# A minibinder against a Nocardia NIPSNAP family protein

The target is a NIPSNAP family protein from an unclassified Nocardia, and the sequence used here may be a single domain of it.

Target sequence: MITCVVEYVIDPAEIDAFERFGRRWMDLVDRHGGTHHGYFLPSEGASDKAIALFSFASLSAYEQYRALFGVDPDFIEADRIRDESGCVLRYERTFMRPMLPDRDIN

The starting design is a minibinder of 93 residues: MSEEQKELKKEIKEDFAEVYYEVFGVDKEEASAFVDVNILVSDEGEVHLFVDRYLPKKIKKKYSEKDFKKADEKFYKVLDKYKDNFDNALLIR

The predicted pose of the binder on its target:
């Protein structure tokens, strides 16, 4: 299992667009072989930082998901929200080995 | 990730950042923030490259479709330079 951590620098003035983008992206990951763990938005501290976490069972599953970028209409529409609003200024992906609690938290 | 893979990742990122400088005039240090490079190893030991390129809308507004086509051709030339190092290489957007 691999966990993708996306660190965003966002435009705080476009937080509503970023939330719309994130809600769509959570659905996209869940429908395409992943498990989205959520978006974490500014509350106290820096106003321009956000984090998203999601996992895939294998590199093959992750690769199938990545192959839809720029091809699948729902991915294209989610990207349109991000691109037209300018809500994301930068992002960086880090891949991590998950160590999750044993209990069900859903 | 091995030291060789870390160095290769840095080289790939720098080469992609150079395209941003050549076509869009984006400083290479800033441009490196718009290129996301990941090297992943499958359970079977295959080594796969993922490159994601991002250009904020306010920079994209300054340039034409001709410039985007020129950049795209240059990005794929960079990818071709490194394809033999990987079992699969993907350039997203």
């Amino acid at each position: 299992m691999i966990t993708c951590v996306v660190e965003y620098v966002i435009d705080p003035a476009e937080i509503d667009a970023f939330e719309r983008f994130g809600r769509r992206w959570m659905d996209l990951v869940d429908r395409h072989g992943g498990t989205h763990h959520g978006y974490f938005l500014p509350s106290e501290g820096a106003s321009d930082k956000a984090i998203a976490l999601f996992s895939f069972a294998s590199l093959s599953a992750y690769e199938q998901y990545r192959a839809l970028f720029g091809v699948d209409p729902d991915f294209i529409e989610a990207d349109r929200i991000r691109d037209e609003s300018g809500c994301v200024l930068r992002y960086e992906r880090t891949f991590m080995r998950p160590m999750l609690p044993d209990r069900d938290i859903n | 990730m091995s030291e060789e893979q870390k160095e290769l990742k840095k080289e790939i990122k720098e080469d992609f950042a150079e395209v941003y400088y050549e076509v869009f005039g984006v400083d290479k240090e800033e441009a490196s923030a718009f290129v996301d490079v990941n090297i992943l190893v499958s359970d079977e030991g295959e080594v796969h490259l993922f490159v994601d390129r991002y250009l904020p809308k306010k920079i994209k507004k300054k340039y034409s479709e001709k410039d985007f086509k020129k950049a795209d051709e240059k990005f794929y030339k960079v990818l071709d330079k490194y394809k033999d190092n990987f079992d699969n290489a993907l350039l997203i957007r």

The site on the target centres on a strand running from L89 to F95. Beside it lie helical residues, including L59, Y62, E63 and R66 in one stretch and D79 and R82 in another, together with the loop residues F69 and V88.

Every structure and every statement about binding here comes from computation, not from experiment. Each trial makes one mutation in the binder and is compared with the current lead, the best design up to that point.

## The target strand and its surroundings

Trial 1 makes F34Y in the binder's second helix, where the phenylalanine only grazes target L89. Predicted affinity increases. The tyrosine touches L89 just as lightly, and binder A33 loses its packing on target R90, so the contacts do not explain the gain. F34Y is carried forward.

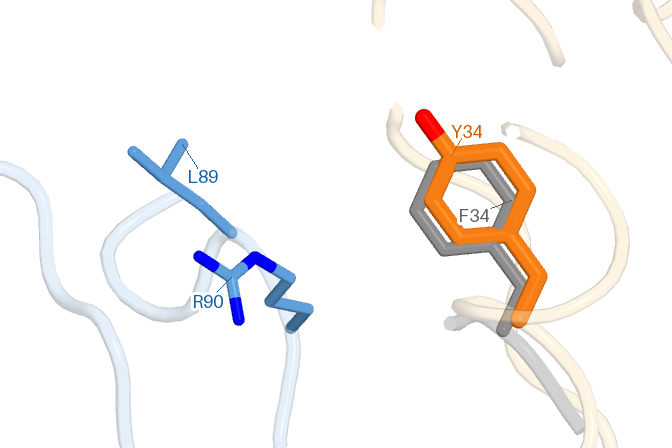
F34Y near target L89 and R90, with the old side chain in gray, the new one in orange and target residues in blue. The close-ups each come from a single predicted structure, whose polar contacts are dashed; the text follows the consensus of the predictions, so the two can differ.

Trial 2 introduces L90Y in the binder's third strand, replacing a leucine that brushes target R66. Predicted binding is essentially unchanged, and the leucine stays. The tyrosine packs on target E63 and hydrogen bonds to it, but binder N88 loses its own bond to E63 and binder S42 leaves target L59. The gains and losses probably cancel.

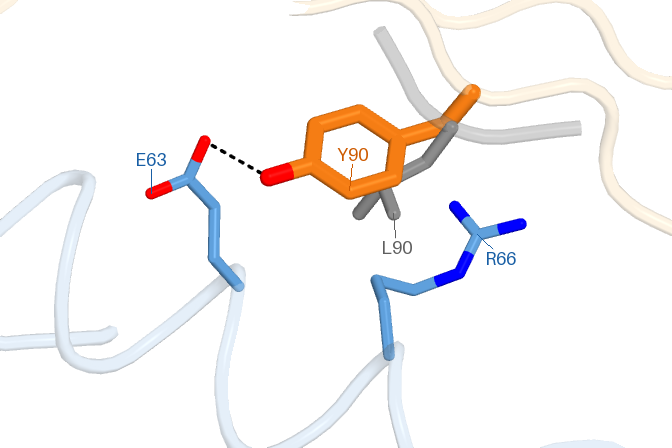
L90Y with target E63 and R66.

In trial 3, D36N alters the binder's first strand. The aspartate packs on target E92 and R93, bonds to the R93 backbone and forms a salt bridge with that arginine. Predicted affinity increases sharply, and D36N joins the current lead. The asparagine gives up the salt bridge but bonds to the backbones of both target Y91 and R93, while binder Y34 gains packing on target R90. An amide can both donate and accept hydrogen bonds, which likely suits the exposed edge of a strand. Removing a negative charge beside target E92 may also help.

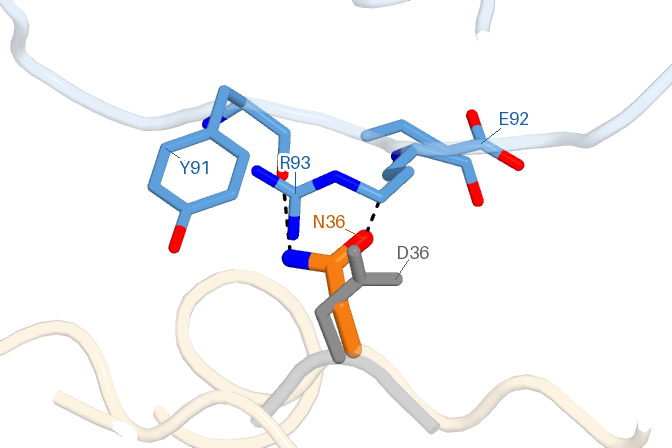
D36N with target Y91, E92 and R93.

Trial 4 follows with N36T, replacing the asparagine that bonds to the backbone of target Y91 and R93. The variant is inferior by the computed score and is dropped. Threonine only packs on target R93, and binder D52 loses its salt bridge to target R66. Being neutral seems insufficient here, as the short, branched side chain reproduces neither backbone bond.

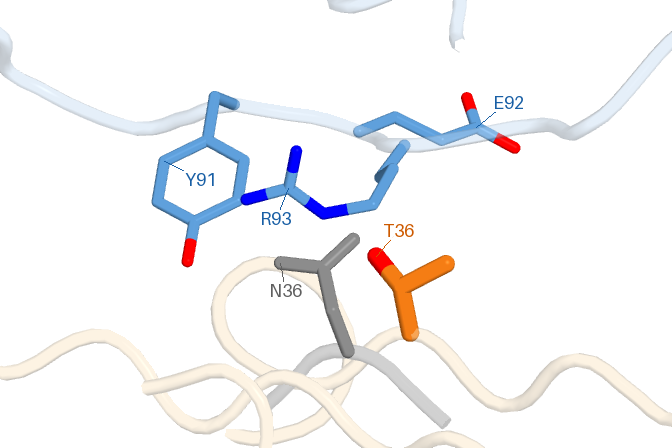
N36T with target Y91, E92 and R93.

## The binder's tail

Trial 5 makes I92D near the binder's C terminus, where the isoleucine packs on target R66 and F69. Predicted binding is improved, so the current lead now carries F34Y/D36N/I92D. The aspartate makes only glancing contact with target R66, F69 and Y91. Target R66, however, gains packing from binder F50 and a hydrogen bond from the backbone of binder V51. The smaller, acidic residue may let the arginine settle against the binder's second strand, although it forms no salt bridge itself.

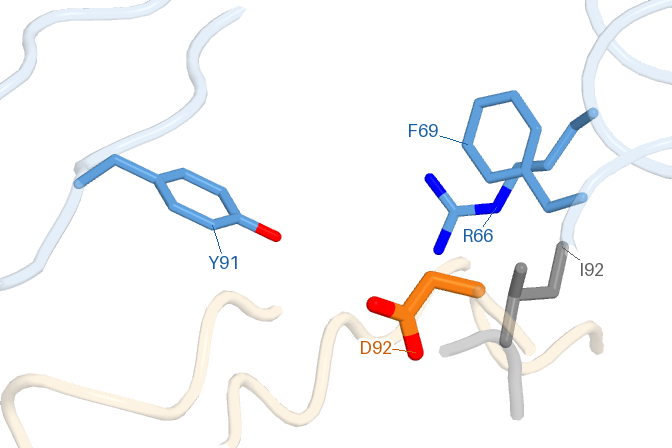
I92D with target R66, F69 and Y91.

Trial 6 changes the binder's last residue with R93L. This arginine packs on target F69 and forms a salt bridge with target D79, while lying near the like charge of target R82. Predicted affinity decreases, and the arginine is retained. Leucine scarcely reaches F69 and cannot pair with D79, losses that apparently outweigh any relief from repulsion.

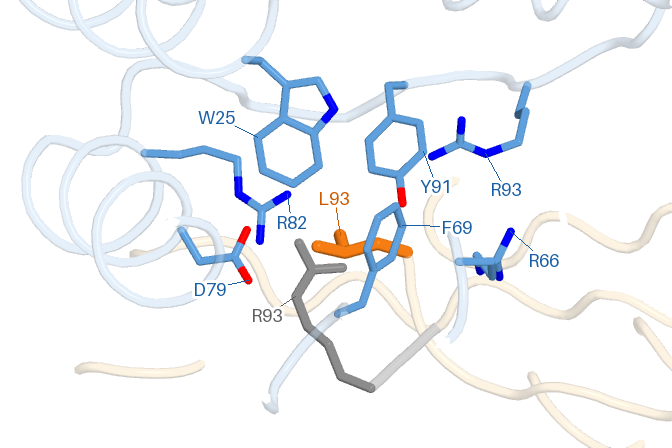
R93L, with the old binder laid onto the new pose, among target residues including F69, D79 and R82.

## Hydrogen bonds along the target strand

Trial 7 tests N36Y, where the asparagine bonds to the backbone of target Y91 and R93 and packs on target E92 and R93. Predicted binding is greatly reduced. Tyrosine keeps the bond to Y91 and packs on Y91 and E92, but loses its hold on R93. The ring is probably too bulky to sit along the strand as the amide does, and the mutation is discarded.

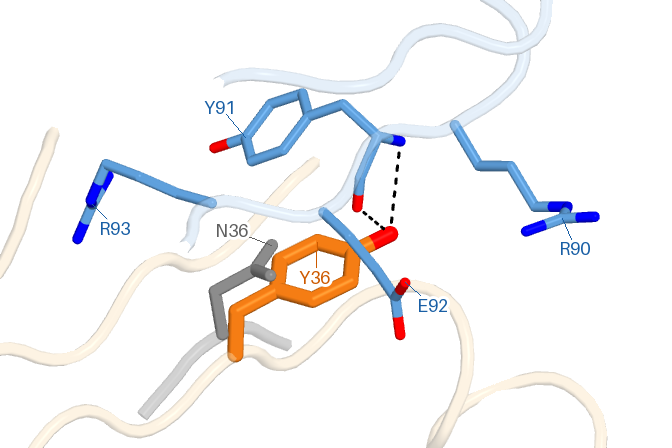
N36Y with target R90, Y91, E92 and R93.

In trial 8, N38Q lengthens a binder side chain that bonds to the backbone of target R93 and packs on target F95. By the computed score, the variant is far inferior, so N38 stays. Glutamine keeps both contacts and adds packing on target R93, which binder N36 loses. The contacts hardly account for so large a drop, though the extra methylene may disturb the spacing between the chains.

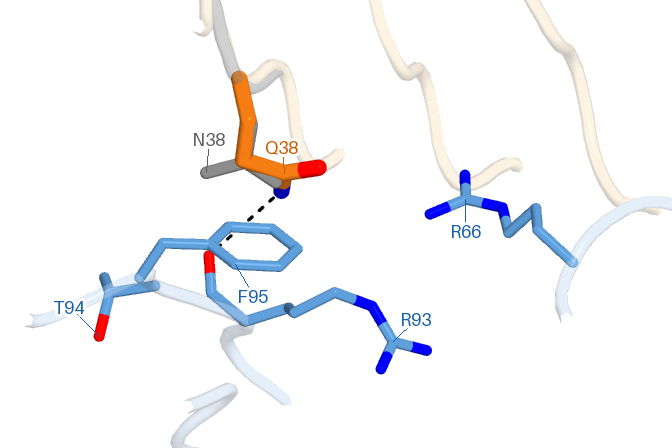
N38Q with target R66, R93, T94 and F95.

Trial 9 applies N36T again, now with I92D present and the asparagine still bonded to the backbone of target Y91 and R93. Predicted affinity decreases, leaving the current lead in place. Threonine once more only packs on target R93, and a new hydrogen bond from binder D92 to target Y91 does not appear to compensate.

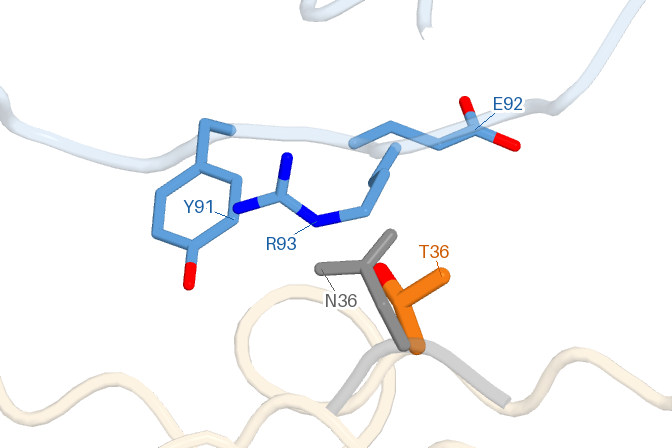
N36T in the I92D background, with target Y91, E92 and R93.

## Around target R66

Trial 10 places V51E in the binder's second strand, where the valine's backbone bonds to target R66. Predicted binding is strongly reduced, and the valine is kept. The backbone bond survives, but the glutamate forms no salt bridge, and binder D52 loses its hydrogen bond to target Y91. Valine favors strands and may support the binder's own fold, which a charged replacement could unsettle.

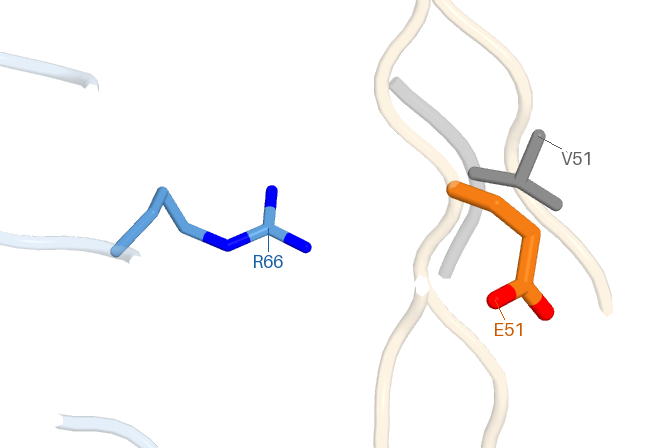
V51E with target R66.

Trial 11 makes L91E, replacing a binder leucine that lightly touches target R66. The computed score rates this design inferior, and it is set aside. The glutamate finds no stable partner on the target, and binder D52 again loses its bond to target Y91. Simply adding an acid near R66 does not seem to be enough.

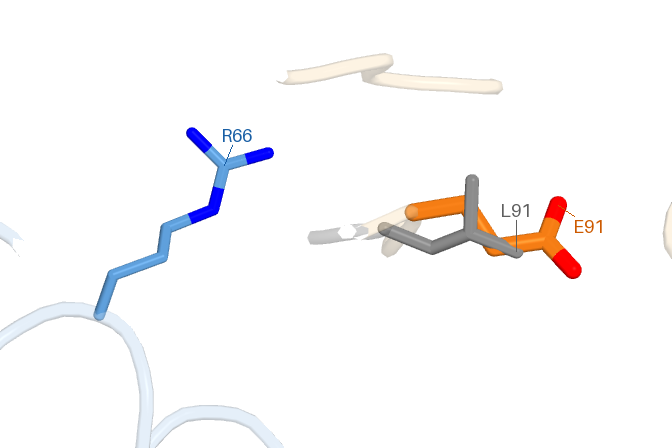
L91E with target R66.

## The hydrophobic patch and the flanking loops

Trial 12 introduces L40S in the binder's first strand, where the leucine packs on target L59 and F95. Predicted affinity decreases, so the mutation is not kept. Serine touches the same residues, and binder N38 gains a hydrogen bond to target R93, but the small side chain probably covers the nonpolar patch less well.

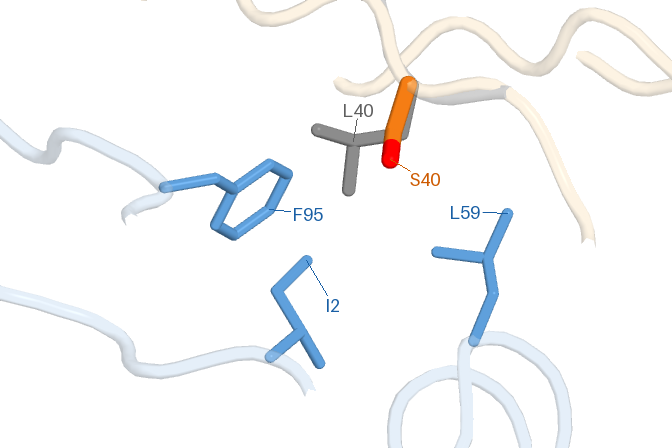
L40S with target I2, L59 and F95.

Trial 13 tries L40N at the same contact with target L59 and F95. Predicted binding stays about the same, and the current lead keeps its leucine. Asparagine packs on both residues, and binder F50 gains contact with F95. A neutral side chain of roughly leucine's size appears acceptable even when it is polar.

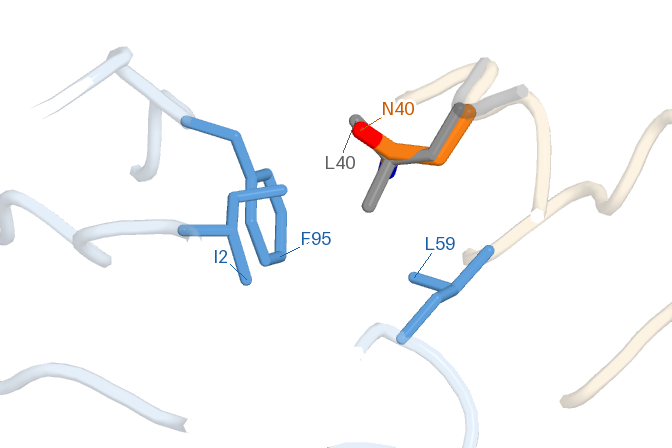
L40N with target I2, L59 and F95.

In trial 14, Y54F removes the hydroxyl from a binder loop tyrosine that packs on target R82, V88, R90 and Y91 and bonds to the V88 backbone. Predicted binding is reduced. Phenylalanine preserves the packing and extends it to target L89, but cannot make the hydrogen bond. That bond likely anchors the ring, and the tyrosine remains.

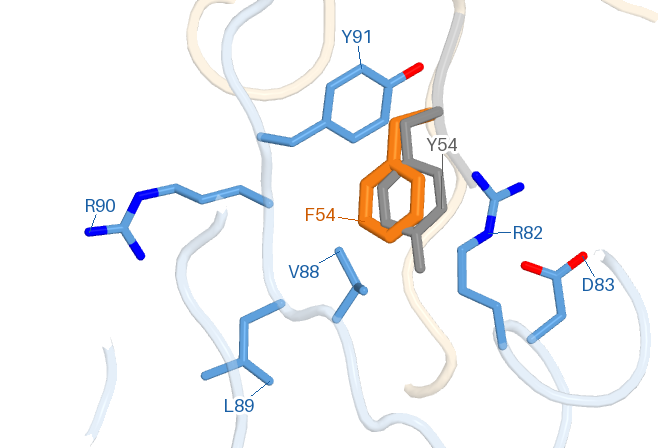
Y54F with target R82, D83, V88, L89, R90 and Y91.

Trial 15 makes R93W, replacing the binder arginine that rests on target F69 and pairs with target D79. The result is inferior by the computed score and is dropped. Tryptophan loses both contacts and only skims target R82. Together with R93L, this suggests that hydrophobic bulk cannot replace the arginine's reach and charge.

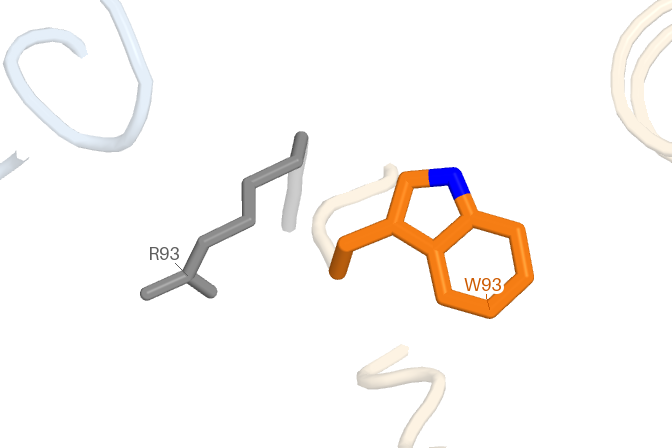
R93W, with the old binder laid onto the new pose and no target residue close enough to be drawn.

Trial 16 puts L40D in place of the leucine lying against target L59 and F95. Predicted affinity decreases steeply, and L40 stays. Aspartate still touches both residues, and the surrounding contacts shift just as they do with serine. Because the similarly shaped asparagine is tolerated, the likely cost is a charge held against a nonpolar surface.

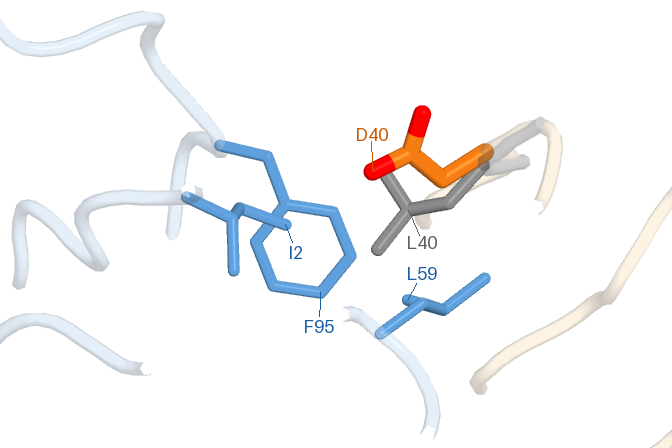
L40D with target I2, L59 and F95.

Trial 17 reverses an earlier mutation with Y34F, at a tyrosine that now packs on target R90. Predicted binding is reduced, so Y34 is retained. Phenylalanine also packs on R90, while binder R93 loses contact with target F69. Tyrosine is thus preferred in two backgrounds, although no contact reveals a role for its hydroxyl.

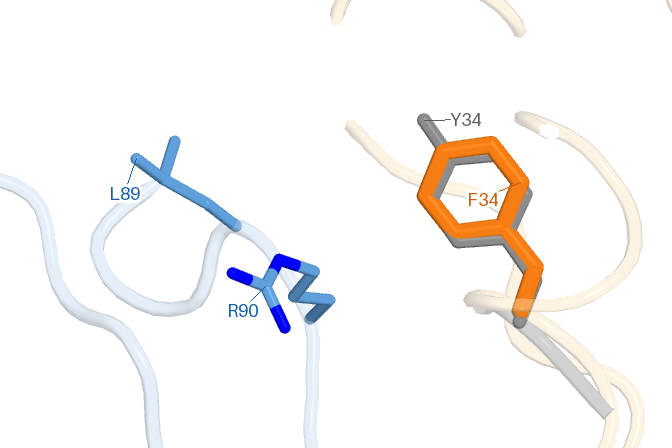
Y34F with target L89 and R90.

## The binder's second strand and adjoining loop

Trial 18 makes L55N at a binder loop residue with no persistent target contact. The design is far inferior by the computed score and is discarded. Asparagine makes no steady contact either, so the interface offers little explanation. The leucine may pack within the binder and hold neighbouring Y54 in position.

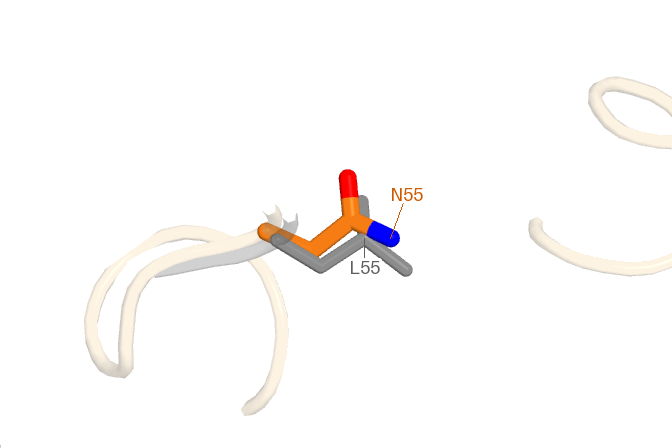
L55N, with no target residue close enough to be drawn.

Trial 19 introduces D52L. This binder aspartate forms salt bridges with target R66 and R93, bonds to target Y91 and packs on both Y91 and R93. Predicted affinity decreases sharply, and the aspartate is kept. Leucine retains only the packing on Y91, and binder N36 loses its bond to the Y91 backbone. The carboxylate probably organizes the centre of the interface by holding both arginines, which a nonpolar side chain cannot do.

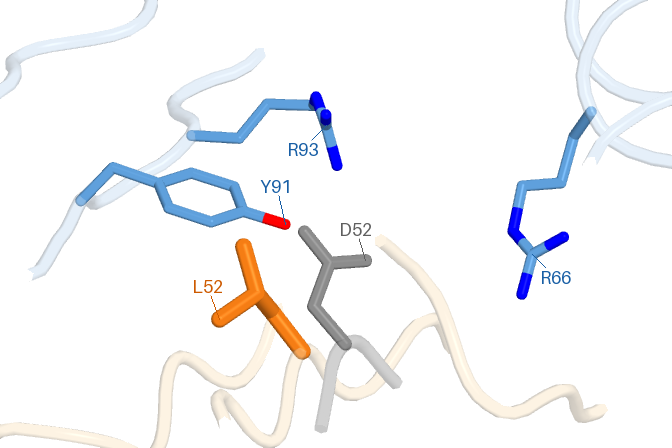
D52L with target R66, Y91 and R93.

## What this target wants from a binder

The best design overall is the one from trial 5, carrying F34Y/D36N/I92D. Its predicted affinity is far higher than that of the start, and its interface is modelled with confidence.

Final sequence: MSEEQKELKKEIKEDFAEVYYEVFGVDKEEASAYVNVNILVSDEGEVHLFVDRYLPKKIKKKYSEKDFKKADEKFYKVLDKYKDNFDNALLDR

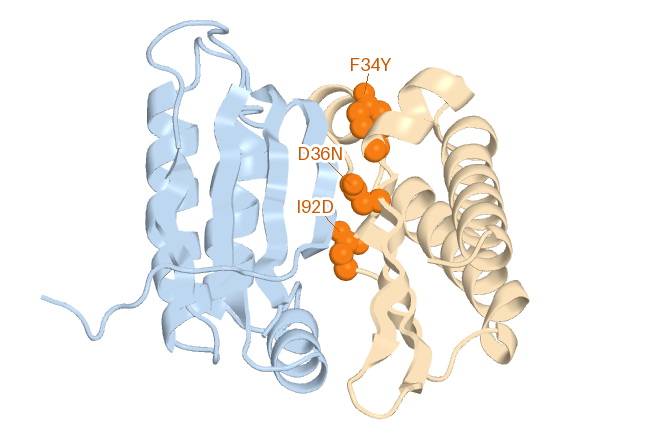
The final complex, with the target in pale blue, the binder in pale orange and the side chains that differ from the start as orange spheres.

The predictions favor precisely placed polar groups along the target strand: asparagines at binder positions 36 and 38 for the backbone of target Y91 and R93, and a tyrosine at 54 for the backbone of target V88. They also favor charges with clear partners, namely binder D52 between target R66 and R93, and binder R93 against target D79.

Over target L59 and F95, binder position 40 does best with a neutral, medium-sized side chain such as leucine or asparagine. Binder H48 and F50 cover the helix bearing target L59 and E63, although neither is varied here. At the margins, the predictions prefer tyrosine to phenylalanine at binder position 34 and aspartate to isoleucine at 92.

The changes to avoid in the binder are acids at 40, 51 and 91, nonpolar replacements at 52 and 93, and departures from asparagine at 36 and 38. Binder V51 and L55 are also worth preserving, since a side chain with little direct contact may still support those that meet the target.